The surface that the binder covered on YybR, a putative bacterial helix-turn-helix transcriptional regulator, was a largely hydrophobic patch formed by two helical stretches, with polar side chains at its rim and the N-terminal loop alongside. The binder was a 72-residue, three-helix miniprotein. All structures here were computer models, and the effects on binding were predicted from those models rather than measured.

Target sequence: MNLPTDQCDRNDVYAAMCPCRDMLDLLANKWSALAIGALEDGPLRNGELRRHLEGITPKVLSQTLKRLEDHDLLTRTVYPEVPARVEYELTDLGRSAAIPLAQLRDWVEDNVTAPA

Starting binder sequence: NNESEEEIERELLKILLLGLMLESMLEKAGADTSEFREKMEELKEAVRNGDIEEARRIMAKAMEIAMEAMQN

This is the structural model for those sequences.
């Protein structure tokens, strides 16, 4: 495994994120994390994702899905129907990323929303 | 400076996410996670306290622990 220890500067965590920085920035993004969560139970179409991700605009959703696809976290499948049906589904990598993301969400909910 | 506080919080959460990702990788590889989990508890406390310098120090040690565990 080369992820966090490969060529990373141990004196600066931001600099030490050099090989994994893009993935961490992506996974720390609100819409990316929510999209991964919505897809945990199976493939969804664009409209279904927009309904799950309340408040997301079509442009932001498209950008989010493209970035996730570019990092191999989901696949986009076009079914040749009339009209064409497009579905998004997590890859094995996307499913493995969902685990730590769920743990982070649970921790934040327990520690950020606690009464002062 | 409000931007500075938001940047520190975001950085702390990224550090925590990295730790959780490393823990998941160790478990998937069948590596012993007991020492790593002890560091993760220390990391969560540092994040809770907003202590970015402590969080960075703990994460550096956690990464060393993860590297050693993956080699075995």
């Amino acid at each position: 495994m080369n992820l966090p220890t490969d060529q990373c500067d141990r004196n600066d965590v931001y600099a030490a994120m050099c090989p994994c920085r893009d993935m961490l920035d992506l996974l720390a993004n609100k819409w990316s994390a929510l999209a991964i969560g919505a897809l945990e139970d199976g493939p969804l179409r664009n409209g279904e994702l927009r309904r799950h991700l309340e408040g997301i605009t079509p442009k932001v959703l498209s950008q989010t899905l493209k970035r996730l696809e570019d990092h191999d976290l989901l696949t986009r499948t076009v079914y040749p129907e009339v009209p064409a049906r497009v579905e998004y589904e997590l890859t094995d990598l996307g499913r493995s990323a969902a685990i730590p993301l769920a743990q982070l969400r649970d921790w934040v909910e327990d520690n950020v929303t606690a009464p002062a | 400076n409000n931007e500075s506080e938001e940047e520190i919080e975001r950085e702390l959460l990224k550090i925590l996410l990295l730790g959780l990702m490393l823990e998941s990788m160790l478990e998937k590889a069948g590596a012993d996670t007991s020492e790593f989990r002890e560091k993760m508890e220390e990391l969560k406390e540092a994040v809770r306290n907003g202590d970015i310098e402590e969080a960075r120090r703990i994460m550096a040690k956690a990464m060393e622990i993860a590297m050693e565990a993956m080699q075995n």

At the start, the binder's first helix laid L16, L17, L18, L20 and M21 across the patch, among target L24, L27, P100, L101, Q103, L104 and W107. Binder K14 formed a salt bridge with target D25, and binder M25 reached target L3. From the second helix, K44, V47 and R48 surrounded target W107. Each mutant was compared with the parent sequence, the best design up to that point.

## Mutant 1: N1S, M63D

With N1S at the binder's N-terminus and M63D in the third helix, predicted affinity was higher. Neither position held a lasting contact with the target before or after. The binder settled into a different position, but no direct contact explained the gain or showed which edit was responsible. Both edits were carried forward.

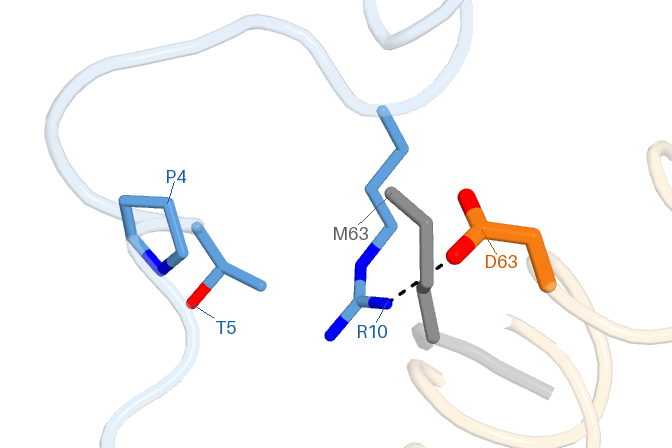
M63D near target P4, T5 and R10, with the old side chain in gray, the new one in orange and target residues in blue. These views use one predicted model apiece and draw its polar contacts as dashes; the text follows the consensus of the predictions, so the two can differ.

## Mutant 2: L16I, K28V

The first-helix edits L16I and K28V underperformed badly in silico. Binder L16 had rested against target L104 and W107, while K28 only grazed target S96; the mutant could not be placed reliably on the target. Both new residues branch at the beta carbon, which helices tend to disfavor, and either could have contributed. The parent sequence was kept.

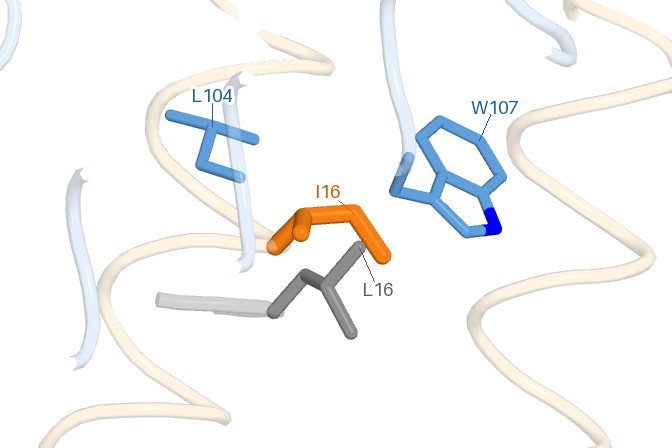
L16I beside target L104 and W107.

## Mutant 3: E11R, L17H

Combining E11R and L17H in the first helix had a strongly negative predicted effect. Binder E11 had formed a salt bridge with target R21, and L17 had nestled among target L24, L27, A28, P100, L101 and L104. No trustworthy complex emerged. A charge reversal facing arginine and a polar ring in a hydrophobic pocket were both plausible causes. Neither edit was retained.

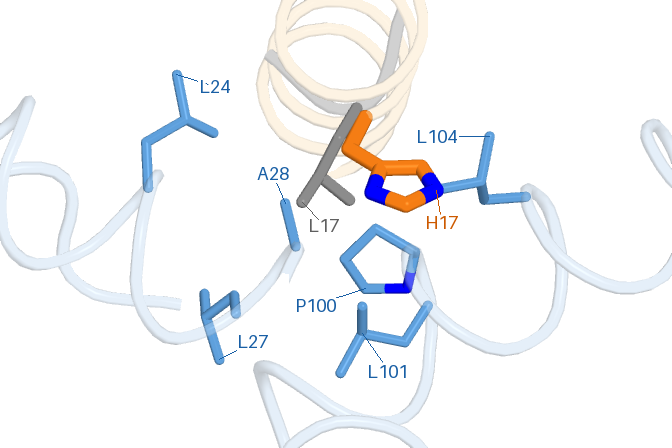
L17H, overlaid on the earlier pose, among target L24, L27, A28, P100, L101 and L104.

## Mutant 4: K44R

The second-helix mutant K44R was predicted to bind more weakly. Arginine lay against target W107 as lysine had, although the binder moved on the target. Both side chains can lean on an aromatic ring, so the contact itself did not account for the loss. Lysine stayed.

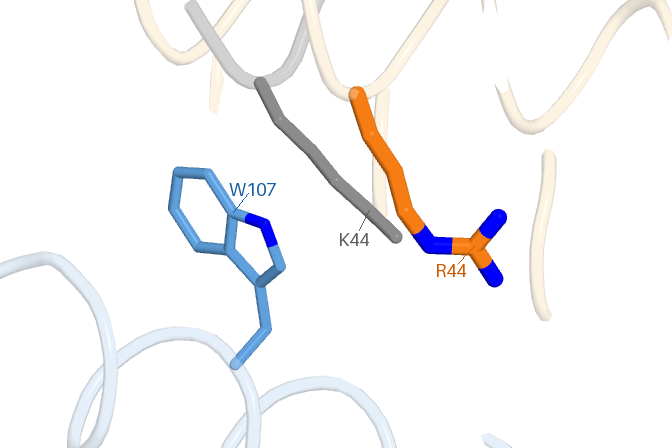
K44R next to target W107.

## Mutant 5: L18I

L18I, in the first helix, gave much lower predicted affinity. Leucine had only brushed target V13, Y14 and L24, whereas isoleucine pressed against L24. The contacts offered no clear reason for so large a drop, though beta branching may have fitted poorly at this point in the helix. The edit was dropped.

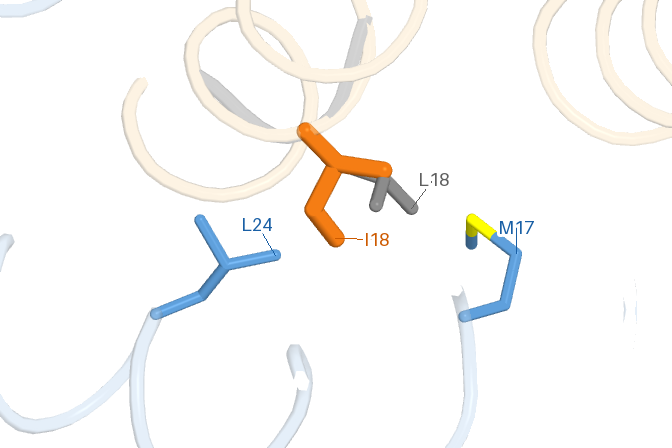
L18I near target M17 and L24, with the old binder overlaid on the new pose.

## Mutant 6: L17W, M21W, M59V

A mutant carrying L17W, M21W and M59V was predicted to bind far more weakly. Binder L17 had filled the central pocket, M21 had lain beside it on target L27 and P100, and third-helix M59 had made no persistent contact. The mutant had no dependable docked arrangement. Two tryptophans on neighboring turns probably overfilled the space, although no edit was isolated. The parent sequence stood.

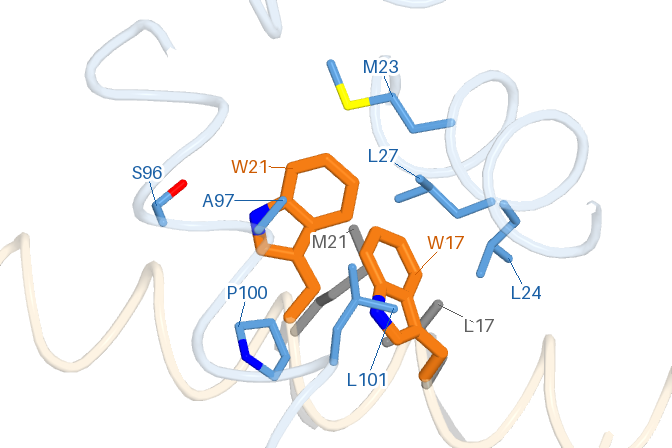
L17W and M21W among target residues including L24, L27, P100 and L101.

## Mutant 7: E11D, K14W, L20M

Together, the first-helix edits E11D, K14W and L20M fell far below the parent sequence in silico. Binder E11 had paired with target R21. K14, though close to that same positive charge, had bridged to target D25 and leaned on L24 and A28, while L20 had covered target P100, Q103 and L104. The mutant's placement was uncertain. Shortening the acid and removing the lysine may have undone both salt bridges, and the methionine may have added to the cost. All three were discarded.

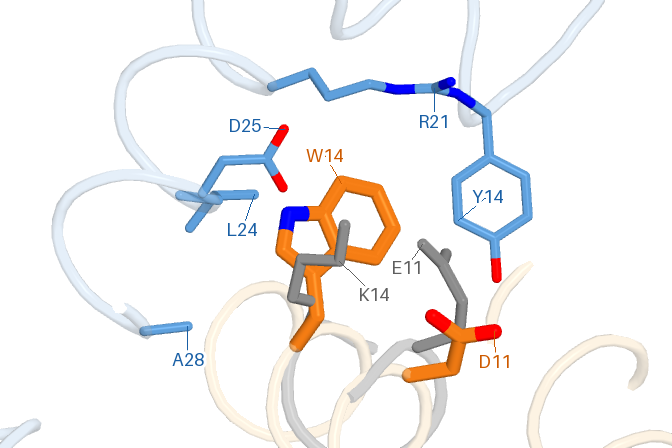
K14W and E11D near target Y14, R21, L24, D25 and A28.

## Mutant 8: M25Y

M25Y, late in the first helix, had a positive predicted effect. Methionine had touched target L3; tyrosine found no consistent partner in this model, and the binder repositioned. These contacts did not explain the gain, but later models placed the ring against target M17, suggesting that it suited the nonpolar part of the N-terminal loop. Y25 joined the parent sequence.

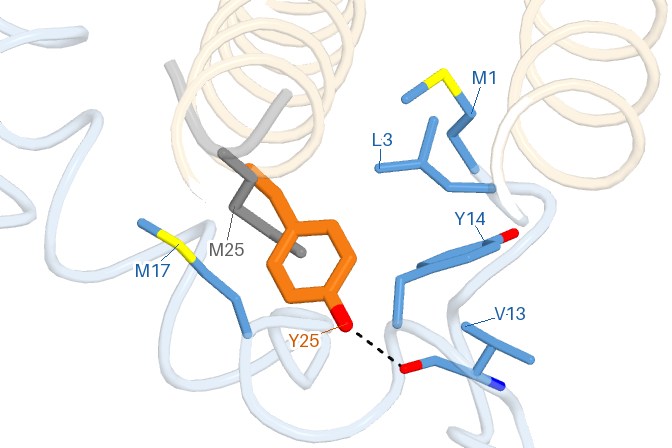
M25Y near target M1, L3, V13, Y14 and M17.

## Mutant 9: L22I, S24N, K28A

The first-helix combination L22I, S24N and K28A outperformed the parent sequence in silico. Binder S24 had only skimmed target P100, whereas the longer asparagine hydrogen-bonded to target Q103. Position 22 stayed clear of the target, K28A removed a faint contact with target S96, and binder L17 lost touch with target A28. Pairing two amides at the rim was a plausible source of the gain, but it was not tested alone. All three edits went forward.

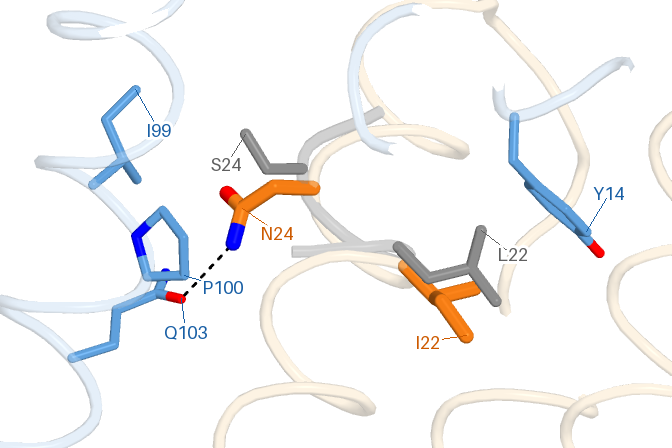
S24N and L22I with target Y14, I99, P100 and Q103.

## Mutant 10: R56E

Predicted affinity was essentially unchanged by R56E in the third helix. Arginine had rested on target L3, and glutamate kept only a glancing contact. With a nonpolar partner at the edge of the site, neither the charge nor the reach of this side chain seemed to matter much. The parent sequence kept R56.

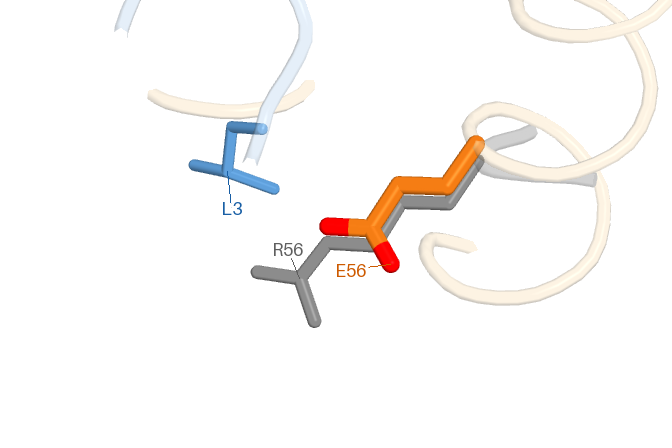
R56E beside target L3.

## Mutant 11: R48K

R48K, in the second helix, performed on a par with the parent sequence in silico. Arginine had lain against target W107 and hydrogen-bonded to target N111. Lysine touched both without the hydrogen bond, suggesting that the bond added little so long as a long side chain covered the spot. The edit was not adopted.

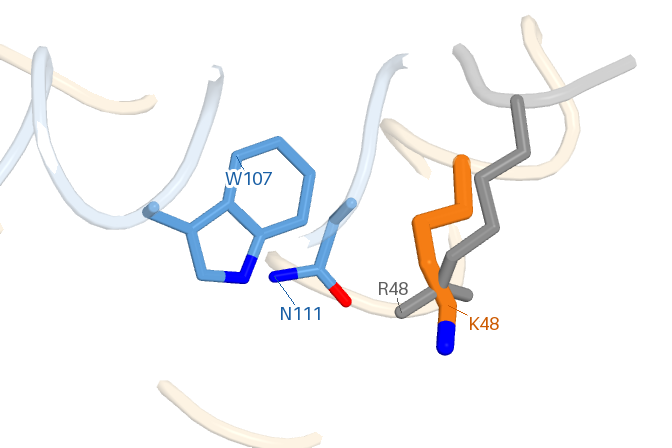
R48K with target W107 and N111.

## Mutant 12: R48K, M67F

Pairing R48K with the third-helix edit M67F had a neutral predicted effect. Binder K48 again lay against target W107 and N111. M67 had contacted target Y14, and phenylalanine gave this up. Since R48K alone had been neutral, the Y14 contact appeared dispensable. Neither edit was kept.

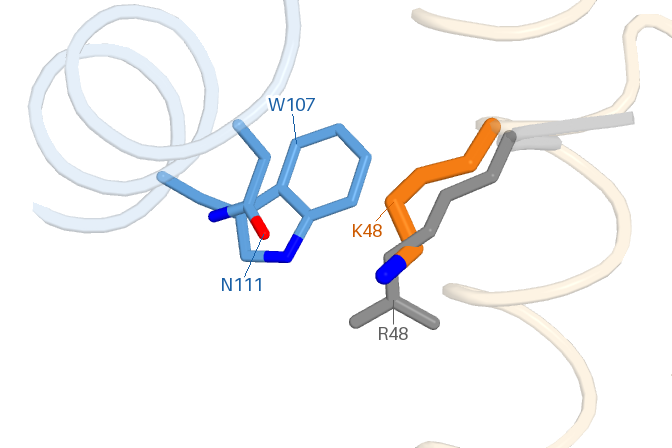
R48K, in the double mutant, beside target W107 and N111.

## Mutant 13: L20M

On its own, L20M in the first helix lowered predicted affinity. Leucine had spanned target P100, Q103 and L104; methionine retained Q103 and L104 but let go of P100, and binder Y25 came away from target M17. The compact fork of leucine probably filled this surface better than a flexible, unbranched chain. L20 remained.

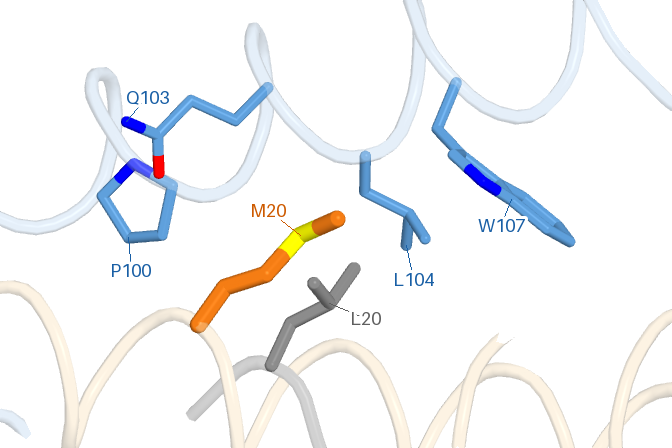
L20M among target P100, Q103, L104 and W107.

## Mutant 14: L18G, E45R, M59S

L18G, E45R and M59S, one edit in each helix, left predicted affinity about level. In this parent sequence, binder L18 had contacted target P4, P19 and L24; glycine merely approached target M1, P19 and L24. Position 45 stayed away from the target, and S59 grazed target M1. Binder K14 lost target L24, while I22 gained target P19, perhaps in compensation. Set beside L18I, this suggested that position 18 could lose its side chain more easily than accept a different branching pattern, though the backgrounds differed. The edits were set aside.

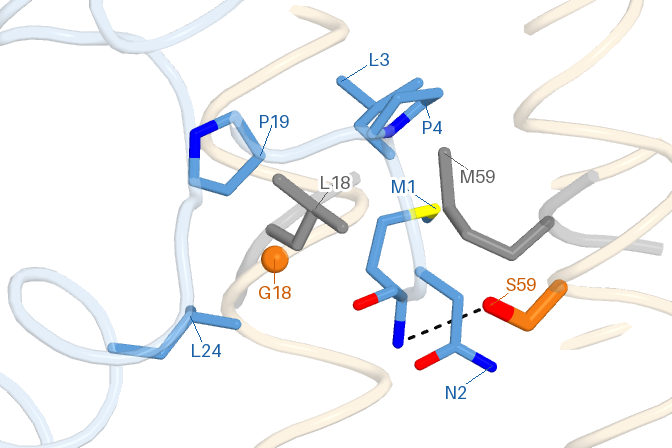
L18G and M59S near target M1, L3, P4, P19 and L24.

## Mutant 15: K14R, E64Y

With K14R in the first helix and E64Y in the third, the binder was predicted to bind more weakly. Arginine preserved the salt bridge to target D25 and the contact with L24, but lost A28 and sat near the like charge of target R21. Position 64 was off the interface in both designs. The broader arginine head may have fitted less well beside R21, although E64Y could not be excluded. The parent sequence was unchanged.

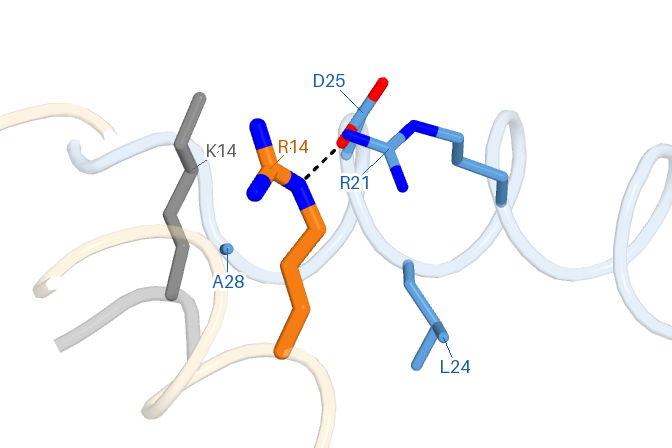
K14R among target R21, L24, D25 and A28.

## Mutant 16: E23W, E42D, M59S

The predicted effect of E23W, E42D and M59S, again one per helix, was negative. None of the original residues had engaged the target, and among the replacements only W23 came within light reach, at target Q103. The contacts left the loss unexplained; a mostly unpartnered tryptophan or weaker helices were possibilities. None was carried forward.

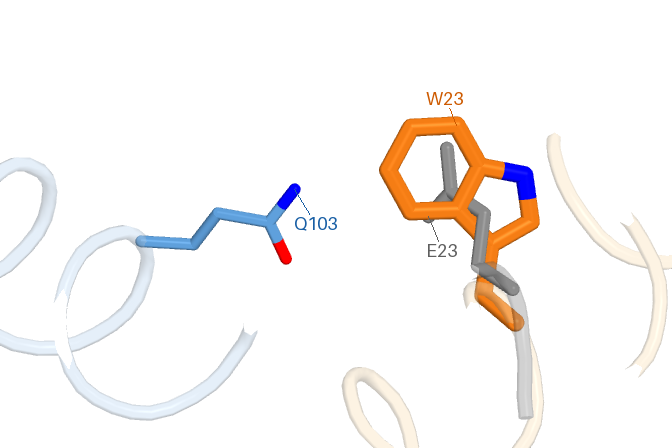
E23W near target Q103.

## Mutant 17: K14D, L17E, K44E

Introducing K14D, L17E and K44E made predicted affinity far lower. Binder K14 had paired with target D25, L17 had occupied the hydrophobic pocket, and K44 had flanked target W107. No credible bound arrangement was found. In the parent's position, the edits would have set one acid against D25 and buried another among leucines, both likely to be costly. All were rejected.

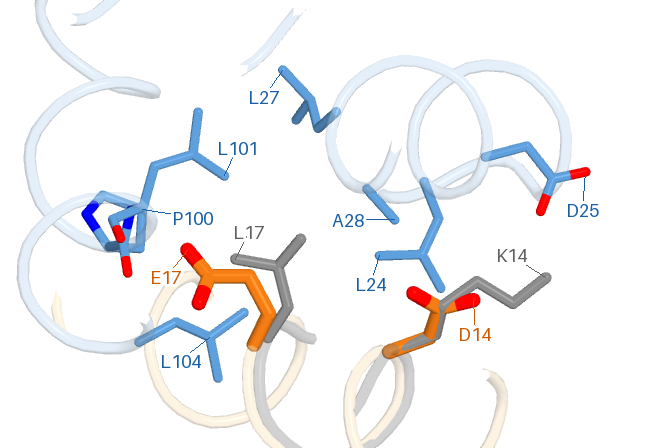
L17E and K14D, overlaid on the earlier pose, with target L24, D25, L27, A28, P100, L101 and L104.

## Mutant 18: M21T

M21T, in the first helix, underperformed in silico. Methionine had reached target P19, L27 and P100, while threonine touched M17 and P100. Binder L18 also lost target L24. New contacts, from binder K14 to target D25 and from I22 and D63 to target Y14, the last a hydrogen bond, did not make up the difference. Threonine was probably too short and polar to replace methionine against L27, and M21 was retained.

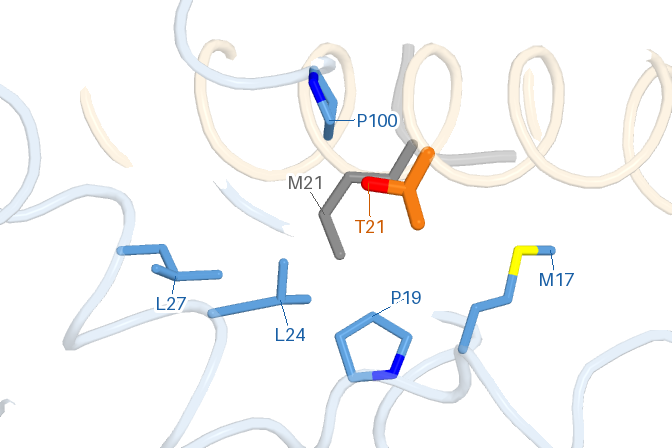
M21T among target M17, P19, L24, L27 and P100.

## Mutant 19: L17F, L20R

The first-helix pair L17F and L20R was predicted to bind much more weakly. Binder L17 had sat among target L24, L27, P100, L101 and L104, with L20 adjoining it on P100, Q103 and L104. The mutant yielded no reliable complex. A rigid ring may have crowded the pocket, and arginine would have brought charge onto a mostly nonpolar surface. The parent sequence was kept.

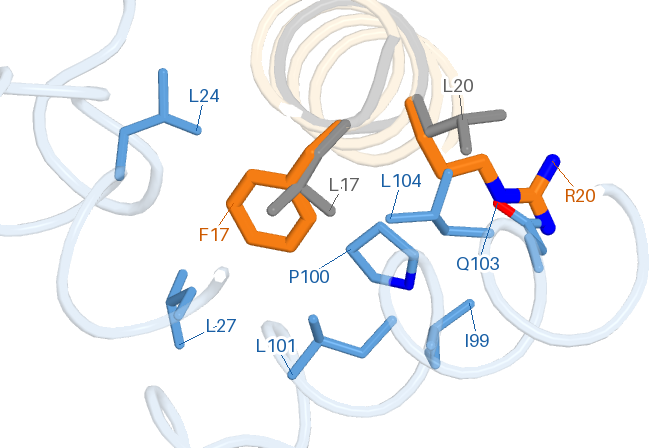
L17F and L20R, overlaid on the earlier pose, with target L24, L27, P100, L101, Q103 and L104.

## The final design

The best design overall was mutant 9, which carried N1S, L22I, S24N, M25Y, K28A and M63D. Its predicted affinity was far higher than that of the starting binder, and its interface was modelled with confidence.

Final binder sequence: SNESEEEIERELLKILLLGLMIENYLEAAGADTSEFREKMEELKEAVRNGDIEEARRIMAKADEIAMEAMQN

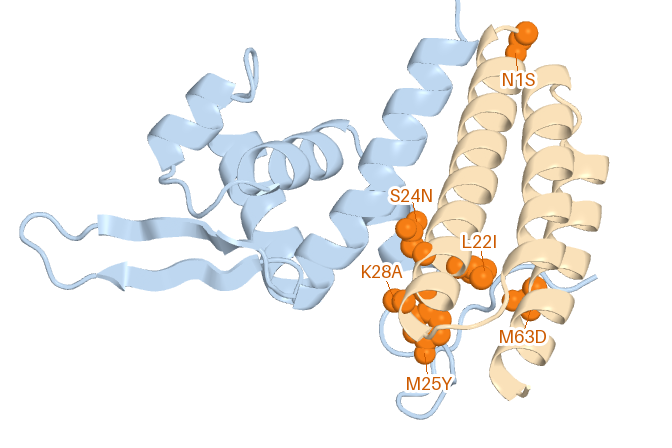
The whole final complex, with the target in pale blue, the binder in pale orange and side chains that differ from the start as orange spheres.

## What the predictions favored

The predictions favored an aliphatic core on the binder's first helix: L17 in the pocket formed by target L24, L27, P100, L101 and L104, L20 over P100 and L104, M21 reaching L27, and L16 against L104 and W107. Single edits supported leucine over methionine at 20 and methionine over threonine at 21. Every mutant that altered L16 or L17 fared far worse, though each carried other edits too.

Around that core, they favored binder K14 facing target D25, and K44, V47 and a long basic residue at 48 around target W107. Tyrosine at binder position 25, which finally lay against target A16 and M17, was the only individually tested improvement. N24, hydrogen-bonded to target Q103, came as part of a favorable group. The third-helix contacts with target L3 and Y14 appeared to tolerate change.

The predictions argued against charged, polar or bulky aromatic residues in the central pocket, and against like charges facing target R21 or D25. Even conservative swaps called for care, since isoleucine at binder position 18 and arginine at 44 each lowered predicted affinity while still touching the target.